Shaping a nanobody interface against SdhE

How can a binder grip a surface where aromatic rings lie among long, positively charged side chains? Burying a ring is usually favorable, but burying a charge costs energy unless something replaces the water around it. This is the problem posed by a site of helices and loops on the FAD assembly factor SdhE from Alphaproteobacteria. All structures and outcomes here come from computation, and none was measured in an experiment.

Target sequence: MTLNIEELKRKIIYRSIYRGTKEMDILLNAFTKTIIDKLNEKELQNLLDLLTIDDGNLYKFKEGKKINLTIKENRITKLFKEYVYKK

Starting nanobody (VHH): QVQLQESGGGLVQAGGSLRLSCTTSGFTSQILGLSWFRQAPGEEREFVGRILDDDGPTRYADSVKGRFTISRDNAKNTFYLQMNSLKTEDTAVYYCAAVGFRDGKEYWGQGTQVTVSS

A model of the two together, with the target as the first chain:
Amino acid sequence: MTLNIEELKRKIIYRSIYRGTKEMDILLNAFTKTIIDKLNEKELQNLLDLLTIDDGNLYKFKEGKKINLTIKENRITKLFKEYVYKK
Amino acid sequence: QVQLQESGGGLVQAGGSLRLSCTTSGFTSQILGLSWFRQAPGEEREFVGRILDDDGPTRYADSVKGRFTISRDNAKNTFYLQMNSLKTEDTAVYYCAAVGFRDGKEYWGQGTQVTVSS
Repeated sequence: MTLNIEELKRKIIYRSIYRGTKEMDILLNAFTKTIIDKLNEKELQNLLDLLTIDDGNLYKFKEGKKINLTIKENRITKLFKEYVYKK
Repeated sequence: QVQLQESGGGLVQAGGSLRLSCTTSGFTSQILGLSWFRQAPGEEREFVGRILDDDGPTRYADSVKGRFTISRDNAKNTFYLQMNSLKTEDTAVYYCAAVGFRDGKEYWGQGTQVTVSS
């Protein structure tokens, strides 16, 4: 283990912002902050992996549209698909 | 202590190119990534692009995609912003910024002026 939990959380939060699309920045940062303190280490790694996916494919995945990328489904991907952003 | 210093700004004609440098000190794998921002007089600071400390994807604002490229030279502790096909609207003070891995603090350079003339 090269990171403690708090360092891993900081890495995840940083990866959720400044992604190049303002709408996706807002959505992914809000989603991340909503769940991050409720996750164990494996789930945190799954969240980090989700945030590595490009915004276009993430948007299509959330909308249930066909994508050319295989996304390994886990609790985090389920939570992301169900997440409803409210201002 | 983490410190950032931008350099490479100057006057350039529209259509030209310029490379900015952000030299970092006090970093021993202690940042989450490096971001470039710019601010023109009377405007809010605008995100330009971001490179991660690991192999994650580099991201750019829509206004600069295809024209600007961020890179790094770990041996020199330096990050670069290569700016091509410059437009007068790219005129701004350019800043590099990083977030510390272990402290969560945001560090900023002092900025370097880029002026694009027609």

Residues are numbered sequentially along each chain, not by an antibody scheme. Each round makes one substitution in the template, meaning the best nanobody so far.

Round 1. The binder's Gly104, in CDR3, only grazes target Arg10. What does G104Y, which adds a large ring, do?

Prediction: The modelled interface is about as good as before, and the template stays. The tyrosine cannot be placed reliably, so its contacts offer no explanation.

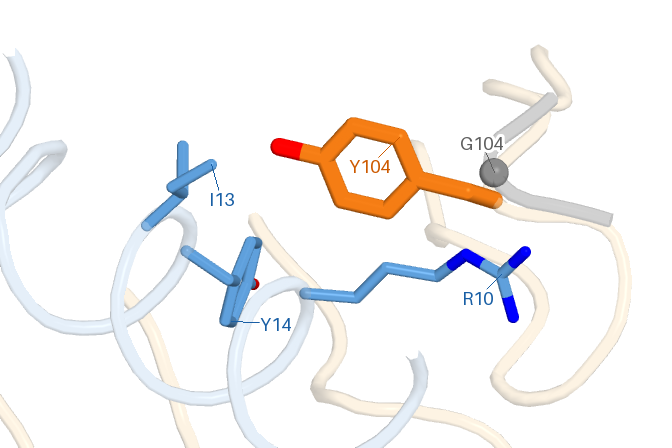
G104Y near target Arg10, Ile13 and Tyr14, with the old residue in gray, the new in orange and the target's in blue. Each close-up shows one of several predicted models, with close polar atoms joined by dashes; the discussion ignores those that don't recur across predictions.

Round 2. Arg102 in CDR3 forms a salt bridge with target Glu7, and its backbone hydrogen-bonds to target Arg10. How does R102K compare?

Prediction: Expected binding is essentially unchanged, and arginine stays. Lysine keeps both interactions and rests against Glu7, so either positive side chain seems to serve.

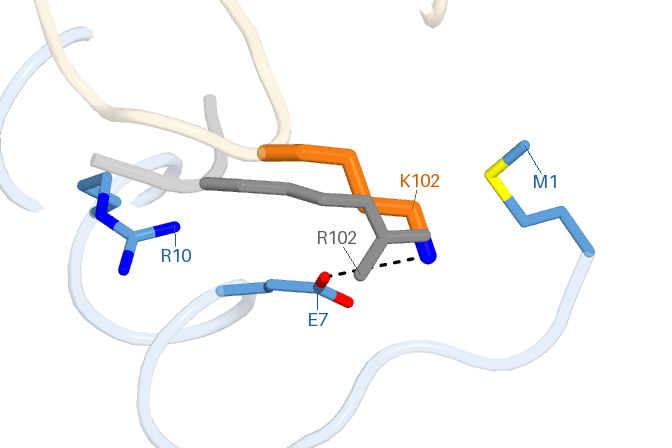
R102K with target Met1, Glu7 and Arg10.

Round 3. Val99 in CDR3 lies against target Tyr14. Does the extra carbon of V99I matter?

Prediction: The modelled interface holds level, so valine remains. Isoleucine touches the same ring. The binder's Arg50 gains a hydrogen bond to the Tyr14 backbone but also nears the like charge of target Arg19, effects that may cancel.

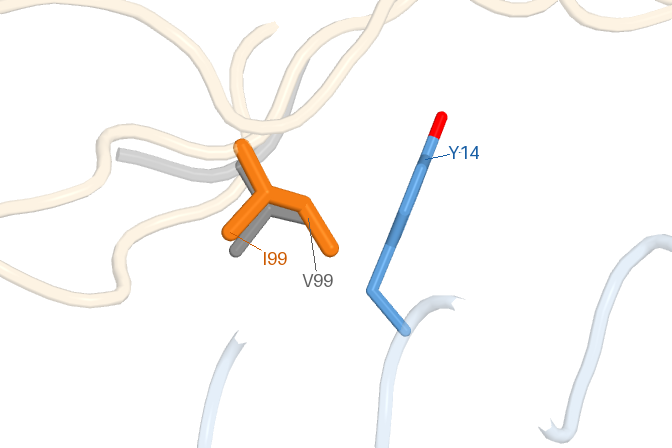
V99I beside target Tyr14.

Round 4. Ile51 in CDR2 has only marginal contact with target Tyr14. What follows from moving its branch point with I51L?

Prediction: The variant is expected to bind about equally and is set aside. Leucine makes no lasting contact with the target, which probably explains the indifference.

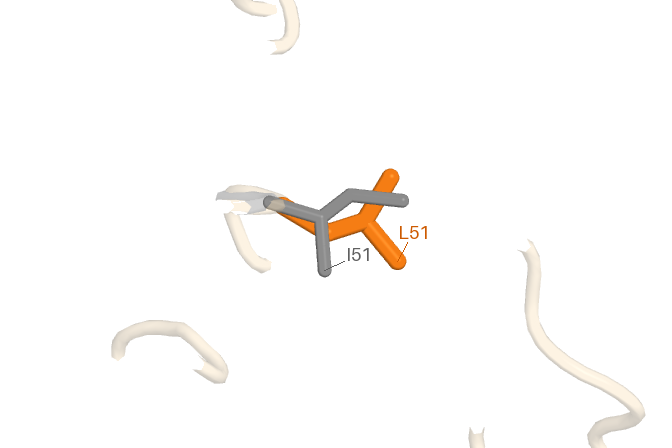
I51L, with no target residue close enough to be drawn.

Round 5. Leu52 in CDR2 rests on target Tyr14. What happens when L52F makes it aromatic?

Prediction: The modelled interface improves, and L52F enters the template. Phenylalanine reaches both Tyr14 and Arg15 of the target. The binder's Gly33 backbone now hydrogen-bonds to Tyr14, and its Arg50 trades a bond to the target's Ile17 backbone for bonds to the Tyr14 backbone and side chain. The added reach to Arg15 and the fuller enclosure of Tyr14 may both contribute.

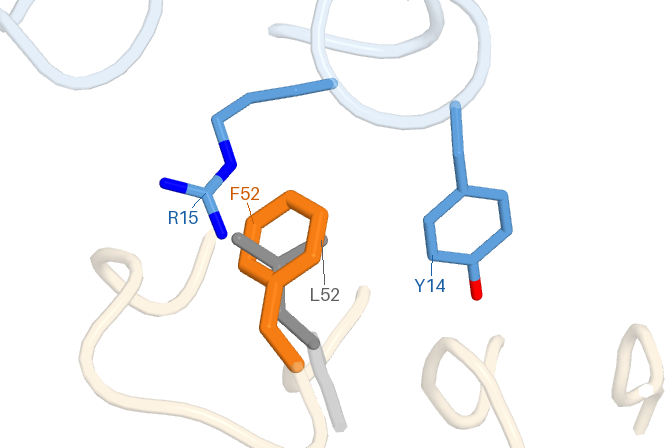
L52F with target Tyr14 and Arg15.

Round 6. Gly33 in CDR1 meets target Tyr14 through that backbone hydrogen bond. What does it mean to give it a ring, as G33F does?

Prediction: This is expected to be a much weaker binder, and glycine stays. The phenylalanine has no dependable placement. Plausibly, a backbone so close to Tyr14 leaves no room for it.

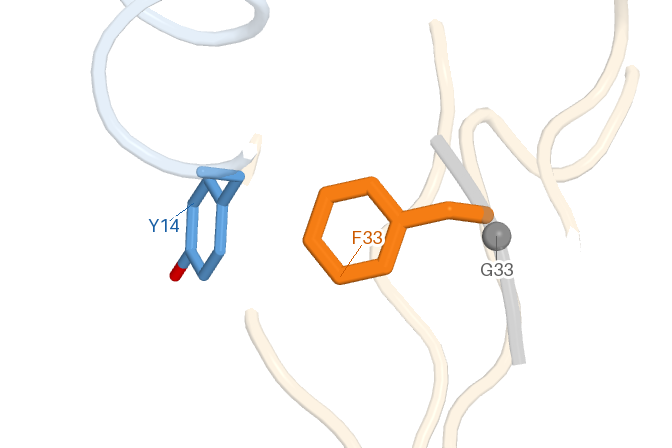
G33F beside target Tyr14.

Round 7. The binder's Phe52 spans target Tyr14 and Arg15. How does a negative charge fare there, with F52E?

Prediction: There is little change in the modelled interface, and Phe52 is retained. Glutamate leaves Tyr14 but lies along Arg15 and forms a salt bridge with it. The binder's Ser35 and Arg50 lose hydrogen bonds to Tyr14, while its Arg50 and Arg59 gain bonds to the backbones of target Ile17 and Thr52, respectively. Gains and losses appear to balance.

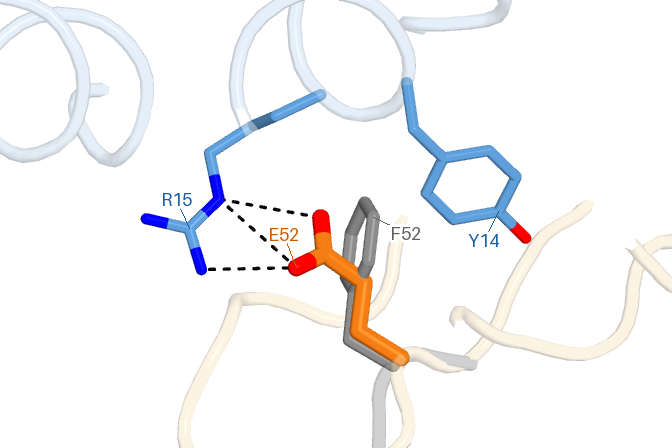
F52E with target Tyr14 and Arg15.

Round 8. Arg59 in CDR2 presses against target Arg19, a like charge, and hydrogen-bonds to the backbone of target Leu51. What does the neutral ring of R59F bring?

Prediction: Expected binding stays about the same, as does the template. Phenylalanine still touches Arg19, and the binder's Arg50 regains its bond to the target's Ile17 backbone. Any relief from repulsion may be offset by losing the bond to Leu51.

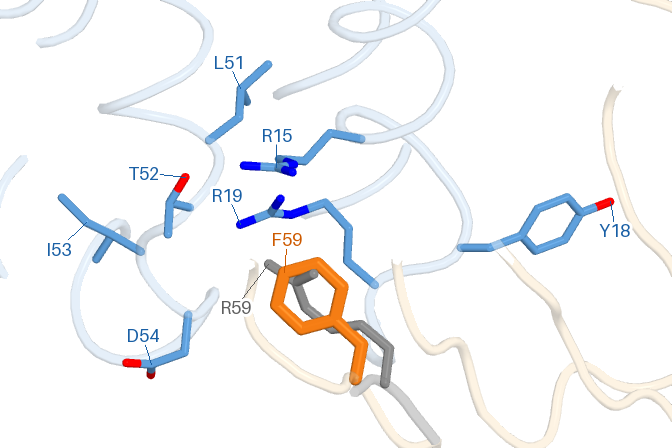
R59F with target Arg15, Tyr18, Arg19 and Leu51 through Asp54.

Round 9. Arg50 in CDR2 lies against target Tyr14 and Tyr18 and hydrogen-bonds to both the backbone and side chain of Tyr14. What about R50M, which is still long but uncharged?

Prediction: The modelled interface deteriorates, and arginine stays. Methionine cannot reproduce those hydrogen bonds, but its position is uncertain, so the cause remains open.

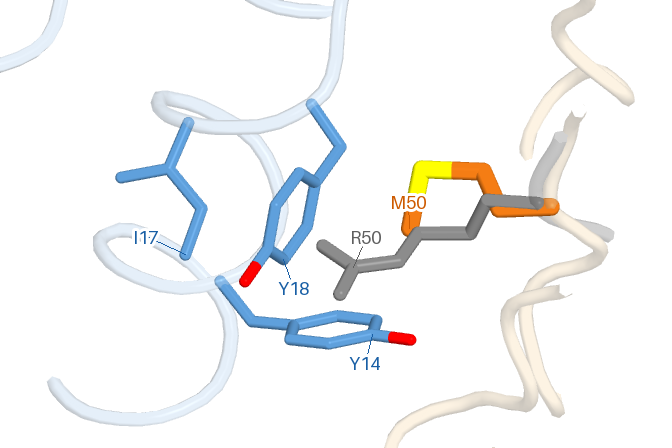
R50M with target Tyr14, Ile17 and Tyr18.

Round 10. What if the same arginine, with its contacts to both target tyrosines, gives way to a short, branched residue in R50V?

Prediction: This variant is expected to bind about as well as the template, though it does not replace it. Valine retains only packing with Tyr14. Lost hydrogen bonds alone therefore cannot explain the methionine result, and the contacts do not show why valine is tolerated.

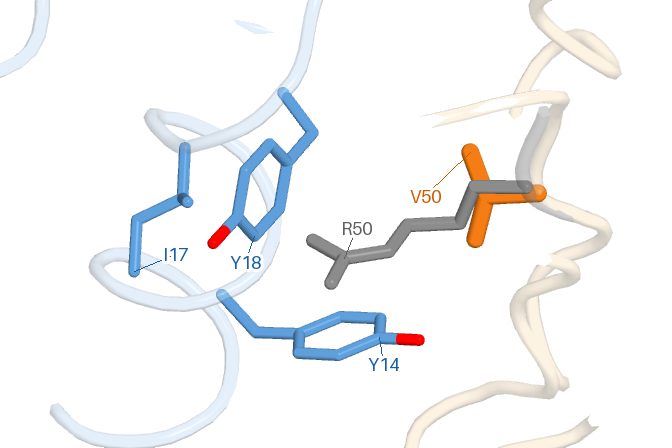
R50V with target Tyr14, Ile17 and Tyr18.

Round 11. The binder's Phe52 covers target Tyr14 and Arg15 with a ring. How does the neutral amide of F52Q compare?

Prediction: The modelled interface is comparable, and phenylalanine remains. Glutamine hydrogen-bonds to Arg15. Phenylalanine, glutamate and glutamine all engage this arginine whereas leucine does not, suggesting that reaching it matters more than the type of interaction.

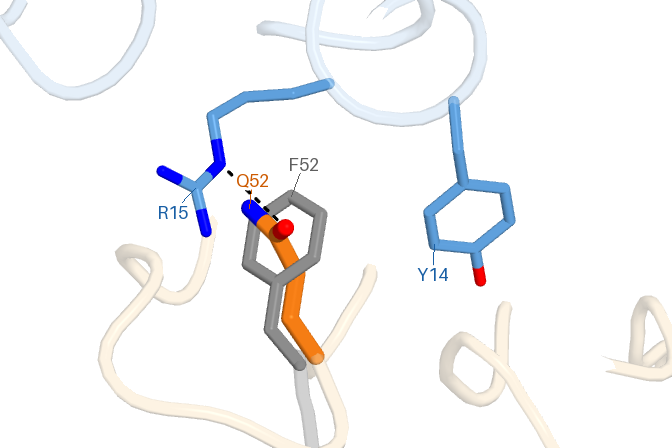
F52Q with target Tyr14 and Arg15.

Round 12. The binder's Arg59 still sits against target Arg19 and bonds to the target's Leu51 backbone. What happens when R59G removes the side chain altogether?

Prediction: The result is expected to be a much stronger binder, and R59G joins L52F in the template. Glycine only brushes target Tyr18, Arg19 and Gly20, but other contacts shift. The binder's Pro57 meets target Asp54, and its framework Lys65 hydrogen-bonds to the target's Gly20 backbone. The binder's own Asp54 settles against target Arg15 and gives up a salt bridge with target Lys11. Since neutral but bulky phenylalanine brings no gain, removing bulk probably lets this stretch sit closer to the target.

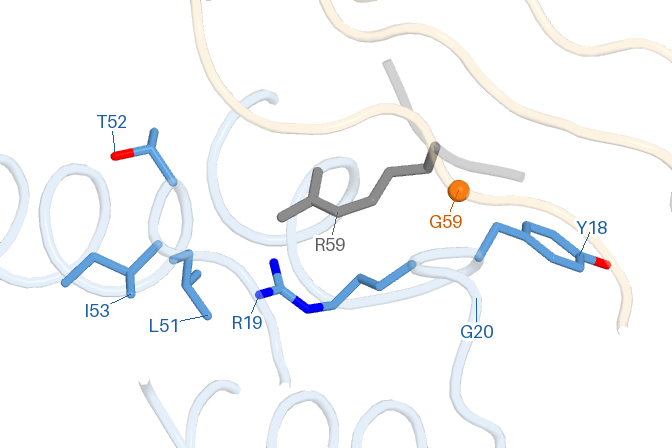
R59G with target Tyr18, Arg19, Gly20 and Leu51 through Ile53.

Round 13. Asp103 in CDR3 makes only glancing contact with target Arg10. What is the effect of stiffening the loop with D103P?

Prediction: The modelled interface deteriorates sharply, so aspartate stays. The proline cannot be positioned with confidence. Its ring restricts the backbone and removes an amide hydrogen, which may distort the loop carrying the binder's Phe101 and Arg102.

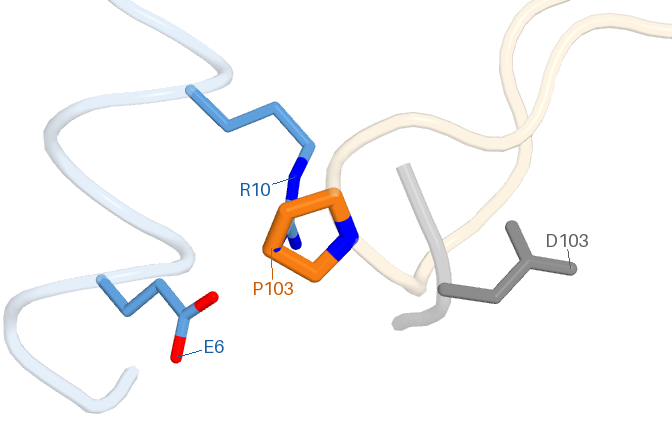
D103P laid onto the earlier design's pose, with target Glu6 and Arg10.

Round 14. Pro57 in CDR2 leans on target Asp54. What comes of freeing the backbone with P57G?

Prediction: A far weaker binder is expected, and proline is kept. Glycine holds no stable target contact, and the binder's Gly33 and Arg50 lose their hydrogen bonds to target Tyr14. Arg50 bonds to the target's Tyr18 backbone instead, and the binder's Asp54 returns to target Lys11. Proline likely holds CDR2 in a shape that supports the network around Tyr14.

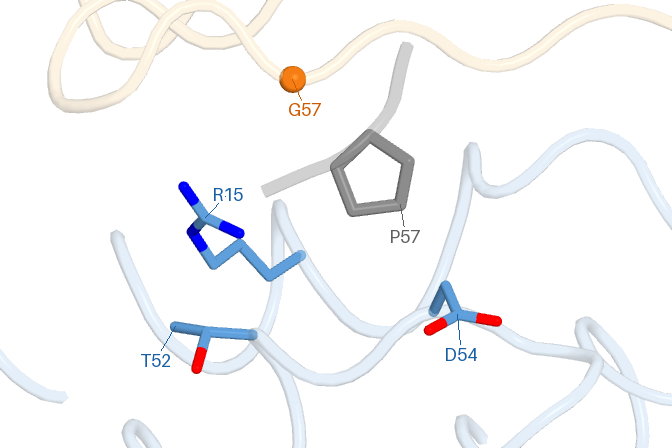
P57G with target Arg15, Thr52 and Asp54.

Round 15. Leu34 in CDR1 scarcely reaches target Tyr14. How does the larger side chain of L34F fare?

Prediction: The modelled interface deteriorates greatly, and leucine remains. Phenylalanine makes no more contact with Tyr14, and the binder's Asp54 loses its packing against target Arg15. These small changes hardly explain the loss, though the ring might disturb the nanobody's own core.

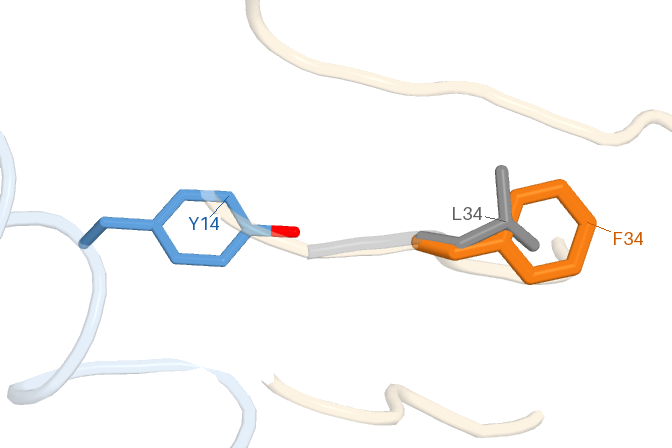
L34F near target Tyr14.

Round 16. The binder's Arg50 still bonds to target Tyr14 and touches target Tyr18. What does R50V do now that the template carries Gly59?

Prediction: This time it is expected to give a much weaker binder, so Arg50 stays. Valine touches both tyrosines without the hydrogen bonds. The binder's Lys65 loses target Gly20, its Arg102 loses target Met1, and its Asp54 exchanges packing with target Arg15 for a salt bridge with target Lys11. The fit that Gly59 allows seems to depend on Arg50, so tolerance in one template need not transfer to another.

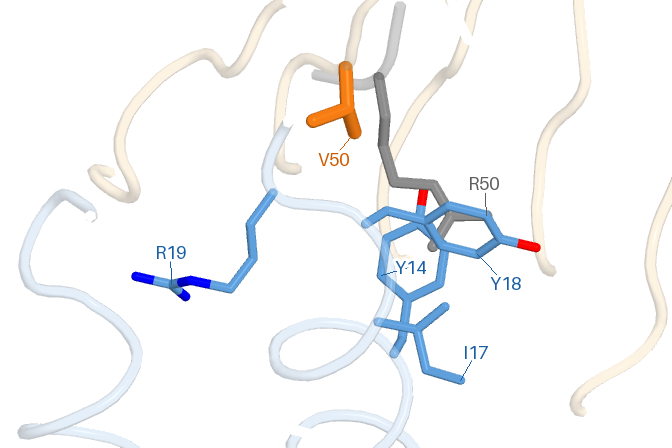
R50V with target Tyr14, Ile17, Tyr18 and Arg19.

Round 17. Leu32 in CDR1 nestles among target Arg10, Lys11 and Tyr14. What changes with L32Y?

Prediction: The modelled interface improves, and L32Y is carried into the template. Tyrosine preserves that packing and adds hydrogen bonds to Arg10 and the backbone of target Glu7. A ring tipped with a hydroxyl probably suits this patch, where hydrocarbon stems lie beside polar groups.

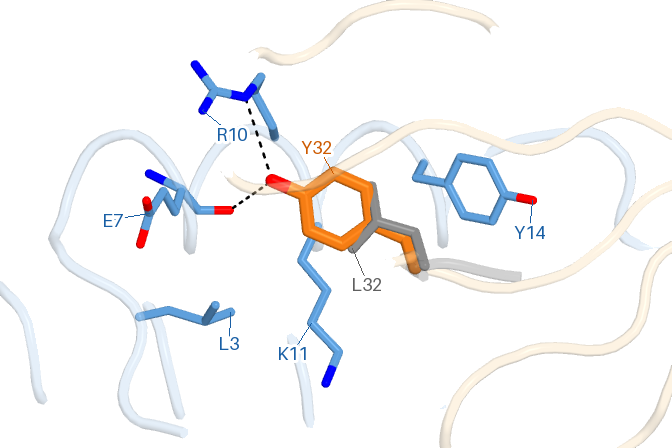
L32Y with target Leu3, Glu7, Arg10, Lys11 and Tyr14.

Round 18. The binder's Tyr32 combines packing with bonds to target Glu7 and Arg10. How does the compact, nonpolar side chain of Y32I do?

Prediction: The variant is expected to be a far weaker binder, and tyrosine stays. Isoleucine still touches target Arg10, Lys11 and Tyr14 but makes neither bond. The binder's Asp54 loses packing with target Arg15 and Thr52, although its Leu34 backbone gains a bond to Tyr14. The missing hydroxyl and the different shape probably both count.

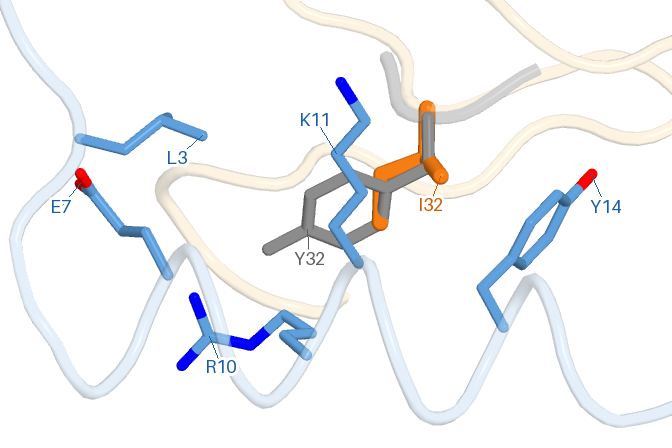
Y32I with target Leu3, Glu7, Arg10, Lys11 and Tyr14.

Round 19. The binder's Tyr32 lies against the positive charges of target Arg10 and Lys11. What does a negative charge do there, with Y32E?

Prediction: The modelled interface deteriorates markedly, leaving the template as it is. Glutamate touches target Lys11 and Tyr14 but forms no salt bridge and lacks tyrosine's hydrogen bonds. The binder's Gly33 loses its bond to Tyr14, and its Asp54 loses packing with target Arg15 and Thr52. A partly buried, unpaired charge is a likely cost.

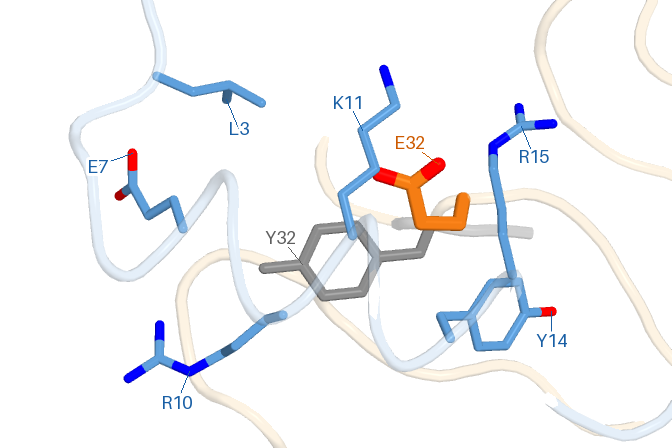
Y32E with target Leu3, Glu7, Arg10, Lys11, Tyr14 and Arg15.

The best design of the series is L32Y+L52F+R59G. Its interface is modelled with confidence, and it is expected to be a much stronger binder than the starting nanobody.

Final sequence: QVQLQESGGGLVQAGGSLRLSCTTSGFTSQIYGLSWFRQAPGEEREFVGRIFDDDGPTGYADSVKGRFTISRDNAKNTFYLQMNSLKTEDTAVYYCAAVGFRDGKEYWGQGTQVTVSS

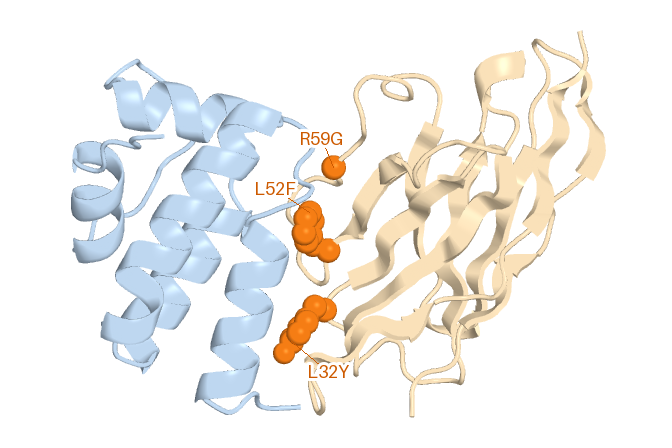
The whole final complex, with the target in pale blue, the binder in pale orange and the side chains that differ from the start as orange spheres.

The predictions favor a binder that surrounds target Tyr14, packing against it with Tyr32, Arg50, Phe52 and Val99 and hydrogen-bonding to it through Gly33, Ser35 and Arg50. Framework Phe37 and Phe47 cover target Tyr18, and the binder's Phe101 covers target Met1 and Leu3. Charges pair up around them, with the binder's Asp53, Asp54 and Arg102 meeting target Lys11, Arg15 and Glu7, respectively.

At the binder's varied positions, the predictions favor tyrosine at 32, a side chain at 52 that reaches target Arg15, and glycine at 59 together with Arg50 and Pro57. Valine or isoleucine serves at 99, and arginine or lysine at 102. They disfavor bulk at 59, phenylalanine at 33 or 34, isoleucine or glutamate at 32, glycine at 57 and proline at 103. Positions 34, 59 and 103 hardly touch the target in the best design, yet each can change predicted binding greatly.